The starting design is a nanobody that sits against a bacterial cupin domain-containing protein, using its three CDR loops and part of its framework.

Target sequence: MAINDPFFASGDRDWTDTDPGVKRRIMVWREDMMMVEVTFEKGASGTPHAHHHVQSTYVVEGAFEVTIDGVTQVVEKGGAFLVAPNLVHGVKALAAGHLIDAFSPMREDFL

Starting nanobody: QVQLQESGGGLVQAGGSLRLSCAASGNFNPRANLGWYRQAPGKEREFVAAIDSRGYTSYADSVKGRFTISRDNAKNTVYLQMNSLKPEDTAVYYCASIDHGYWGQGTQVTVSS

Residues are numbered sequentially along each chain, with no antibody numbering scheme. Every structure and binding change here is a computed prediction, not a lab measurement.

The binder's CDR1 lies along the end of the target chain, at E108, D109 and L111. CDR2 reaches the target's A50, H52 and N86 and forms a salt bridge with E108. Framework aromatics rest on the target's T47, H49, A50 and V88, while CDR3 spans from its T47 and H49 to R24, R107 and F110. Each step modifies the best design so far, called the working design.

## Step 1: H100Y

The binder's H100, in CDR3, only grazes the target's D17, R24 and D109. With H100Y, the binder is predicted to engage the target more tightly than the starting design does, and this variant becomes the working design.

Y100 hydrogen bonds to the backbone of the target's D109. The longer side chain probably reaches a partner that histidine cannot.

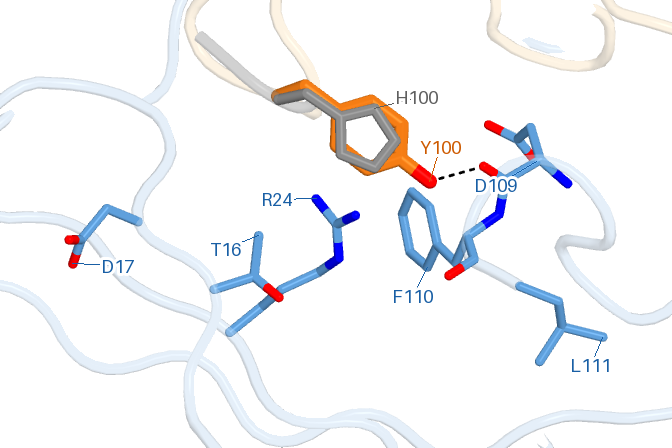
H100Y near the target's D17, R24 and D109, with the old side chain in gray, the new one in orange and target residues in blue. Here and below, any dashes link polar atoms that lie close in one sampled model; some don't hold up in repeat predictions, and the text doesn't count them.

## Step 2: N29S

In CDR1, N29 hydrogen bonds to the target's backbone at D109 and L111. In the model, N29S appears to be neutral, so N29 stays.

Serine makes no lasting contact, but the binder's N33 gains a hydrogen bond to the target's D109, and its F47 settles against the target's H49. These may offset the loss, or N29's bonds may be worth little.

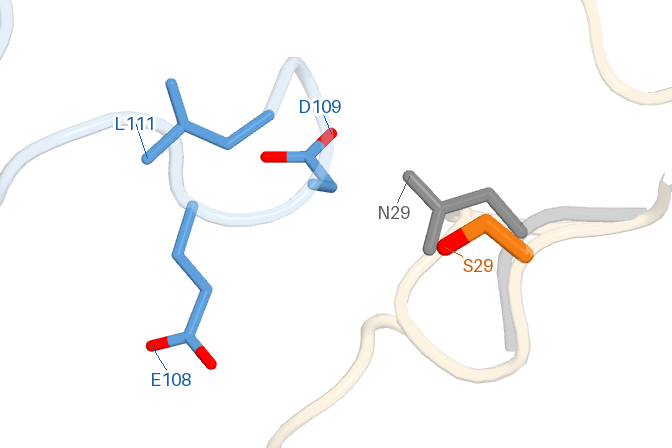
N29S beside the target's E108, D109 and L111.

## Step 3: S58G

S58, in CDR2, hydrogen bonds to the backbone of the target's N86. Compared with the working design, the binder carrying S58G shows a predicted loss of affinity, and the substitution is dropped.

Glycine merely brushes the target's A50, and the binder's D52 loses contact with the target's H52. Removing the side chain probably leaves a gap and makes this stretch more flexible.

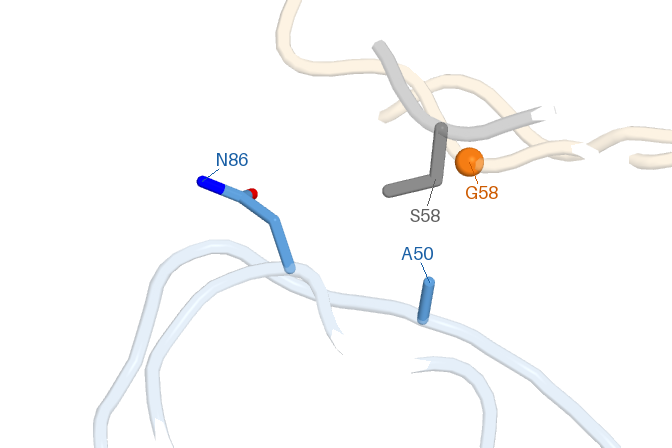
S58G with the target's A50 and N86.

## Step 4: R31K and T57A

In CDR1, R31 lies against the target's E108 and D109 and hydrogen bonds to the backbone of E108 and L111. In CDR2, T57 has no consistent target contact. The binder bearing R31K and T57A is predicted to engage more tightly, and both join the working design.

K31 only skims R31's former partners, and A57 just reaches the target's N86. The binder's N33 and F47 gain contacts, while its N29, D52 and R54 lose some. This reshuffle does not clearly explain the gain, and the step cannot tell us which substitution is responsible.

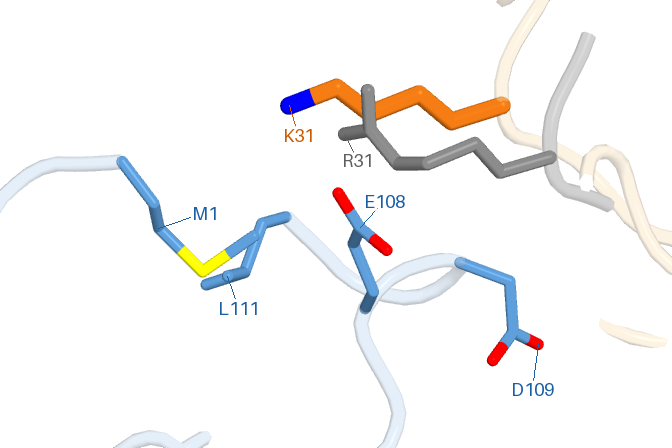
R31K near the target's E108, D109 and L111.

## Step 5: D99W

D99, in CDR3, forms a salt bridge with the target's R107, rests against F110 and hydrogen bonds through its backbone to R24. It also sits near a like charge, the target's D109. D99W appears to compromise predicted binding severely and is set aside.

The model finds no reliable placement for this binder. Tryptophan removes the negative charge and adds considerable bulk, and either could be costly.

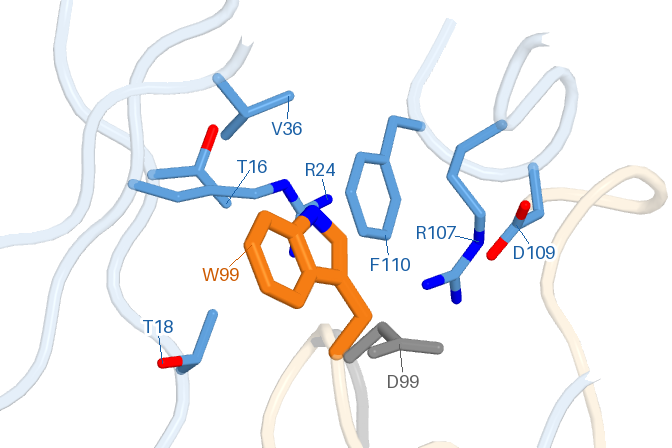
D99W laid onto the earlier design's pose, among the target's R24, R107, D109 and F110.

## Step 6: Y100F

The binder's Y100 now leans on the target's T16 as well as hydrogen bonding to the D109 backbone. Relative to the working design, Y100F shows a loss of computed affinity, so tyrosine stays.

F100 keeps the T16 contact but loses the hydrogen bond. Since the two side chains differ only by a hydroxyl, that group likely accounts for tyrosine's advantage.

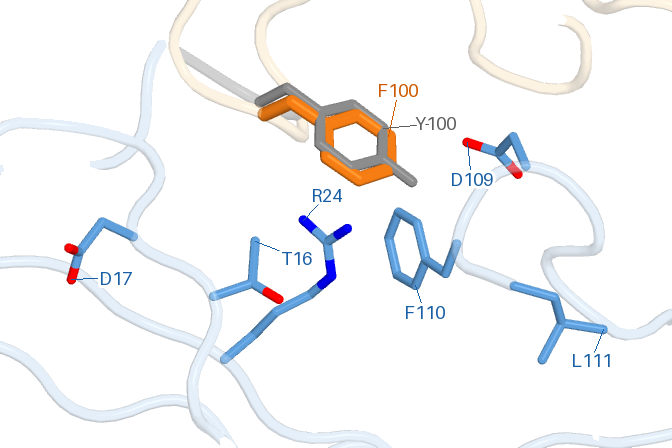
Y100F with the target's T16 and D109.

## Step 7: D99L

This step puts leucine in place of the CDR3 aspartate that pairs with the target's R107. The binder bearing D99L is expected to engage far less tightly than the working design and is discarded.

No dependable pose emerges. Leucine is much closer to aspartate in size than tryptophan is, which suggests that bulk alone is not the problem.

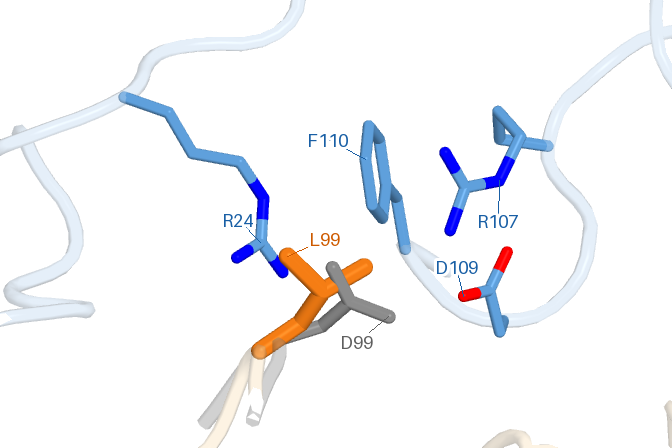
D99L near the target's R24, R107, D109 and F110.

## Step 8: S58L

In the working design, CDR2's S58 touches the target's A50 and hydrogen bonds to N86. S58L appears neutral in the prediction, and serine is retained.

L58 nestles against the target's A50, H51 and N86. The binder's Y56 picks up a hydrogen bond to N86, while its F47 loses the target's H49. Nonpolar contact seems able to replace serine's hydrogen bond here, whereas glycine offers neither.

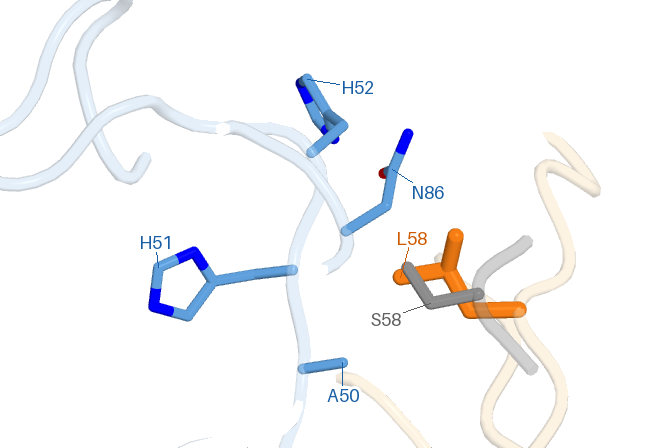
S58L among the target's A50, H51, H52 and N86.

## Step 9: Y56F and D99Y

Y56, in CDR2, rests on the target's H52, and D99 supplies CDR3's salt bridge to R107. Against the working design, the binder carrying Y56F and D99Y shows a large predicted loss of affinity. Neither is kept.

F56 still meets H52. Y99 retains the backbone bond to the target's R24, hydrogen bonds to H49 and R107, and touches F110, whose backbone gains a bond from the binder's Y100. These plentiful contacts do not explain the drop. The missing salt bridge is the likelier cause, though Y56F may contribute.

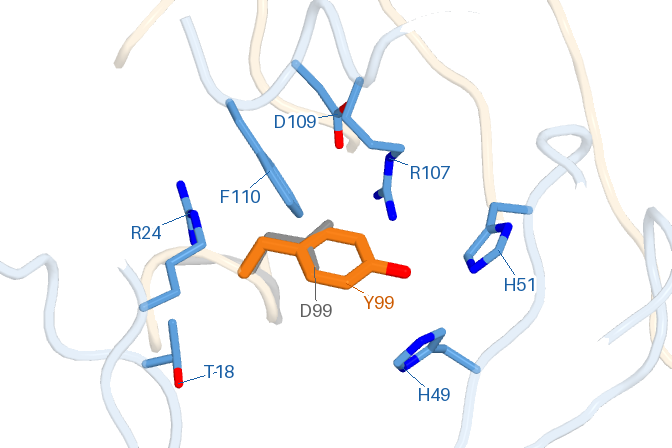
D99Y with the target's R24, H49, R107 and F110.

## Step 10: D99I

Here the binder's D99, which lies by the target's R24, R107 and F110, becomes a branched isoleucine. With D99I, the binder is modelled to engage far less tightly, so the working design is unchanged.

The binder's position is again uncertain. Like leucine, isoleucine has no way to complement the arginine's charge, which probably matters more than its shape.

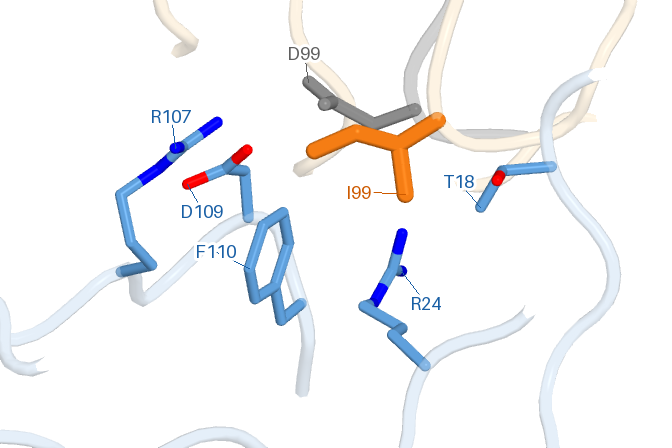
D99I laid onto the earlier design's pose, near the target's R24, R107 and F110.

## Step 11: Y56R and A57S

In CDR2, Y56 lies against the target's H52, and A57 has only a glancing contact with N86. Together, Y56R and A57S appear to leave predicted binding unchanged and are not adopted.

R56 keeps the H52 contact and adds a hydrogen bond to it, while S57 remains at the fringe of N86. Arginine's long, flat-ended side chain can plausibly stand in for a ring, though opposing effects could be hidden in the pair.

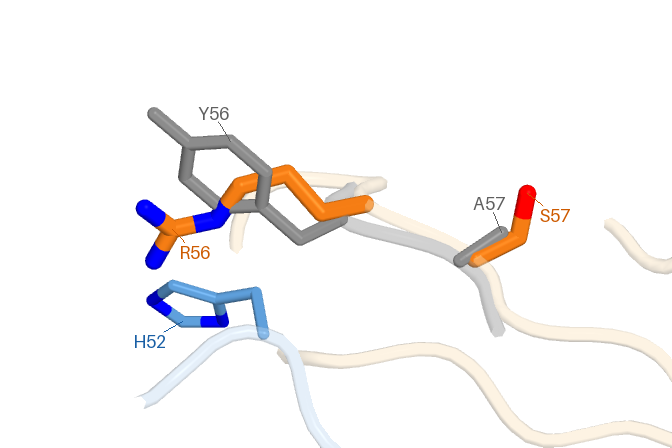
Y56R and A57S, with the target's H52.

## Step 12: I98L and D99N

In CDR3, I98 sits on the target's T47 and H49, next to D99 and its salt bridge to R107. The binder carrying I98L and D99N shows lower predicted affinity than the working design, and both are dropped.

L98 keeps isoleucine's partners. N99 holds the backbone bond to R24 and hydrogen bonds to the target's D109, but the salt bridge is gone, as is the bond from the binder's Y100 to D109. Those losses may explain the decline, although the substitutions cannot be separated here.

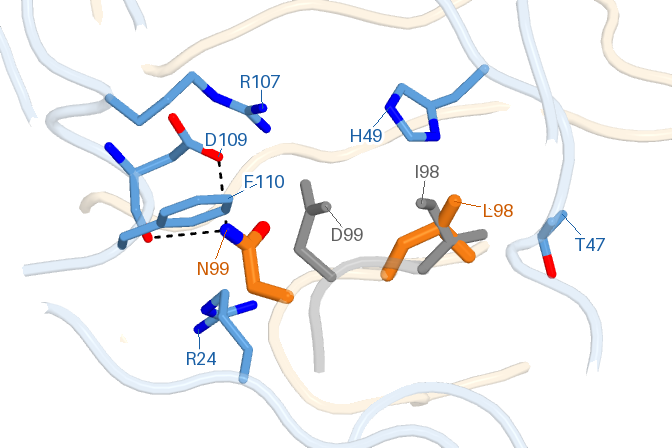
I98L and D99N near the target's T47, H49, R107 and D109.

## Step 13: N33F and G101N

N33, in CDR1, touches and hydrogen bonds to the target's D109, while G101, in CDR3, grazes T18. The binder bearing N33F and G101N is predicted to engage far less tightly, and the pair is rejected.

There is no trustworthy pose from which to read contacts. One substitution swaps a polar group for a ring and the other adds a side chain where there was none, so either, or their combination, could be responsible.

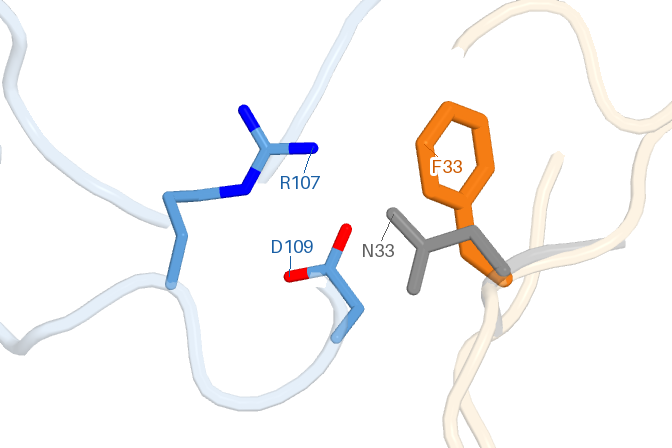
N33F laid onto the earlier design's pose, beside the target's R107 and D109.

## Step 14: I98M

The binder's I98 fits against the target's T47 and H49. In the model, I98M appears to compromise binding badly, so isoleucine remains.

M98 makes only faint contact with the target's T18 and H49. Methionine is also hydrophobic, but it is unbranched and flexible, and it seems to fill this spot less well than isoleucine or leucine.

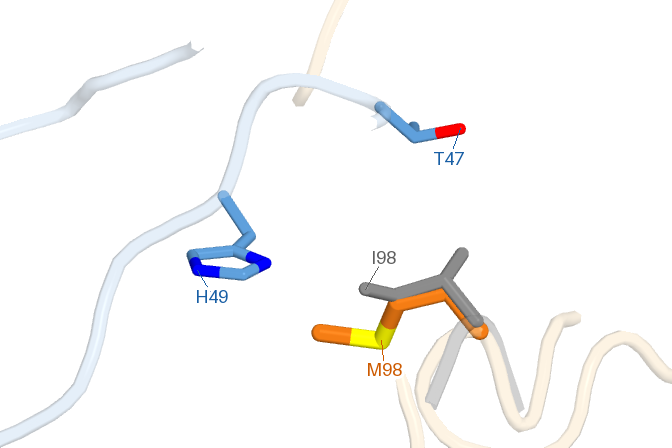
I98M with the target's T47 and H49.

## Step 15: D99N

This time D99, CDR3's partner for the target's R107, becomes asparagine with no other substitution. Compared with the working design, D99N shows a predicted loss of affinity and is not kept.

N99 preserves the contacts with the target's R24 and F110 and hydrogen bonds to R107 and D109. Its similar shape and polarity may explain why it costs less than the hydrophobic replacements. Still, the salt bridge seems worth more than relief from the nearby like charge. D99N could also account for the loss in step 12.

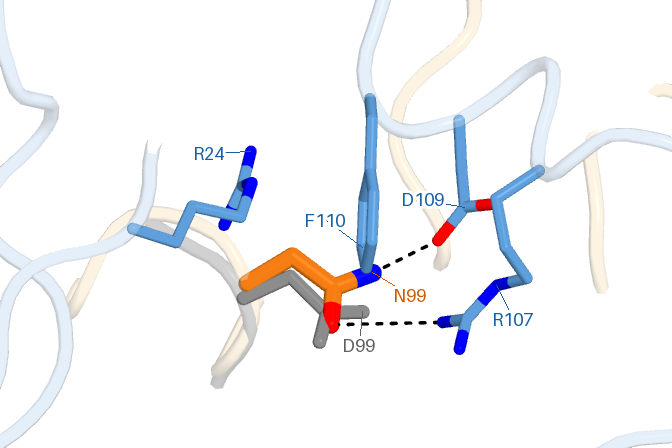
D99N among the target's R24, R107, D109 and F110.

## Step 16: K31R

K31, in CDR1, lightly brushes the target's E108, D109 and L111, and K31R restores the original residue. This binder is predicted to engage about as tightly as the working design, which keeps its lysine.

R31 rests against E108, but either positive side chain seems to serve. That points to T57A as the source of the gain in step 4, although A57's marginal contact does not reveal why.

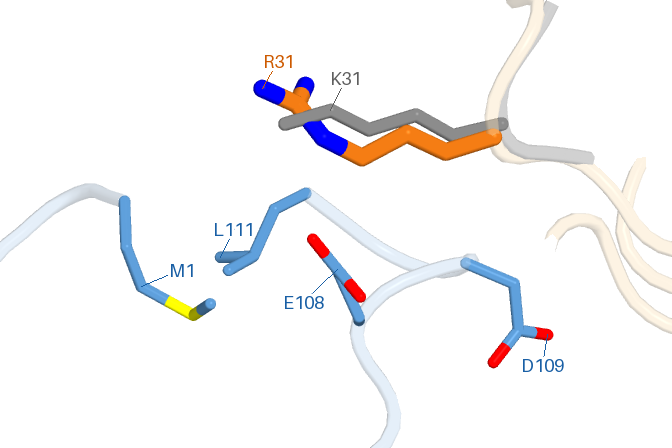
K31R near the target's E108, D109 and L111.

## Step 17: N33F

CDR1's N33, which touches and hydrogen bonds to the target's D109, now becomes phenylalanine on its own. N33F appears to boost predicted binding and enters the working design.

F33 gives up the hydrogen bond but stays against D109 and reaches the target's H51 and H53. The binder's N29 also regains its bond to the D109 backbone. The ring probably fills space beside the histidines that asparagine leaves open. The large loss in step 13 therefore seems to come from G101N, alone or in combination with N33F.

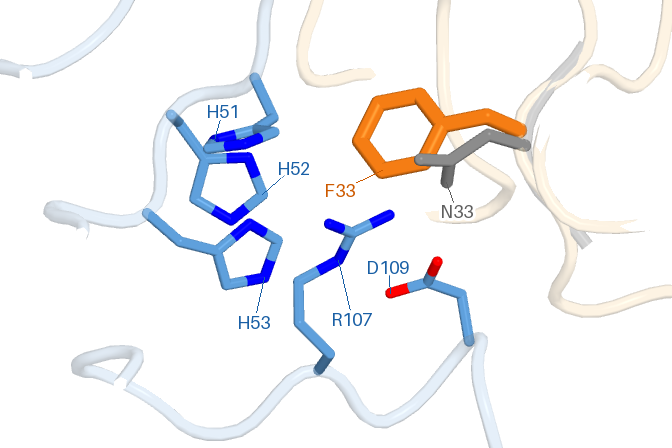
N33F among the target's H51, H53 and D109.

## What this target wants

The best design overall carries R31K, N33F, T57A and H100Y. Its modelled interface is confident, and its predicted binding is far better than the starting design's.

Final nanobody: QVQLQESGGGLVQAGGSLRLSCAASGNFNPKAFLGWYRQAPGKEREFVAAIDSRGYASYADSVKGRFTISRDNAKNTVYLQMNSLKPEDTAVYYCASIDYGYWGQGTQVTVSS

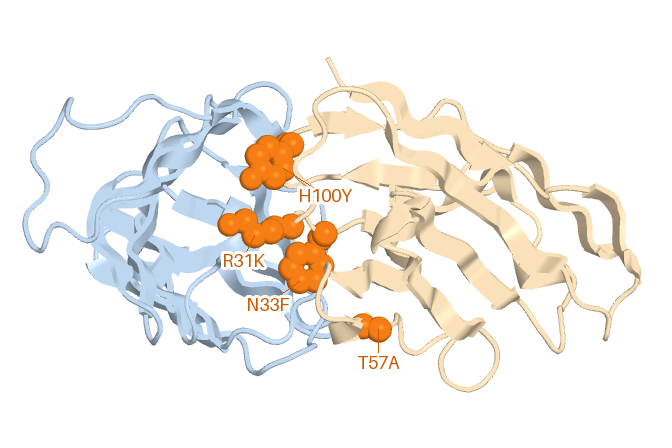
The final complex, with the target in pale blue, the binder in pale orange and side chains that differ from the start as orange spheres.

The predictions favor a precise CDR3: isoleucine at 98 against the target's T47 and H49, aspartate at 99 paired with R107, and tyrosine at 100 with its hydroxyl available to the D109 backbone. In CDR1, they favor phenylalanine at 33, beside the target's H51 and H53. The binder's Y37, F47, R54 and W103 also make contacts, but their importance is untested.

The edges look more forgiving. Binder position 29 accepts asparagine or serine, 31 lysine or arginine, and 58 serine or leucine, while a small residue such as alanine seems to suit 57. The predictions argue against glycine at 58, methionine at 98, removing the hydroxyl at 100 and, probably, asparagine at 101. Above all, they favor keeping the negative charge at 99, where every replacement tried weakens modelled binding.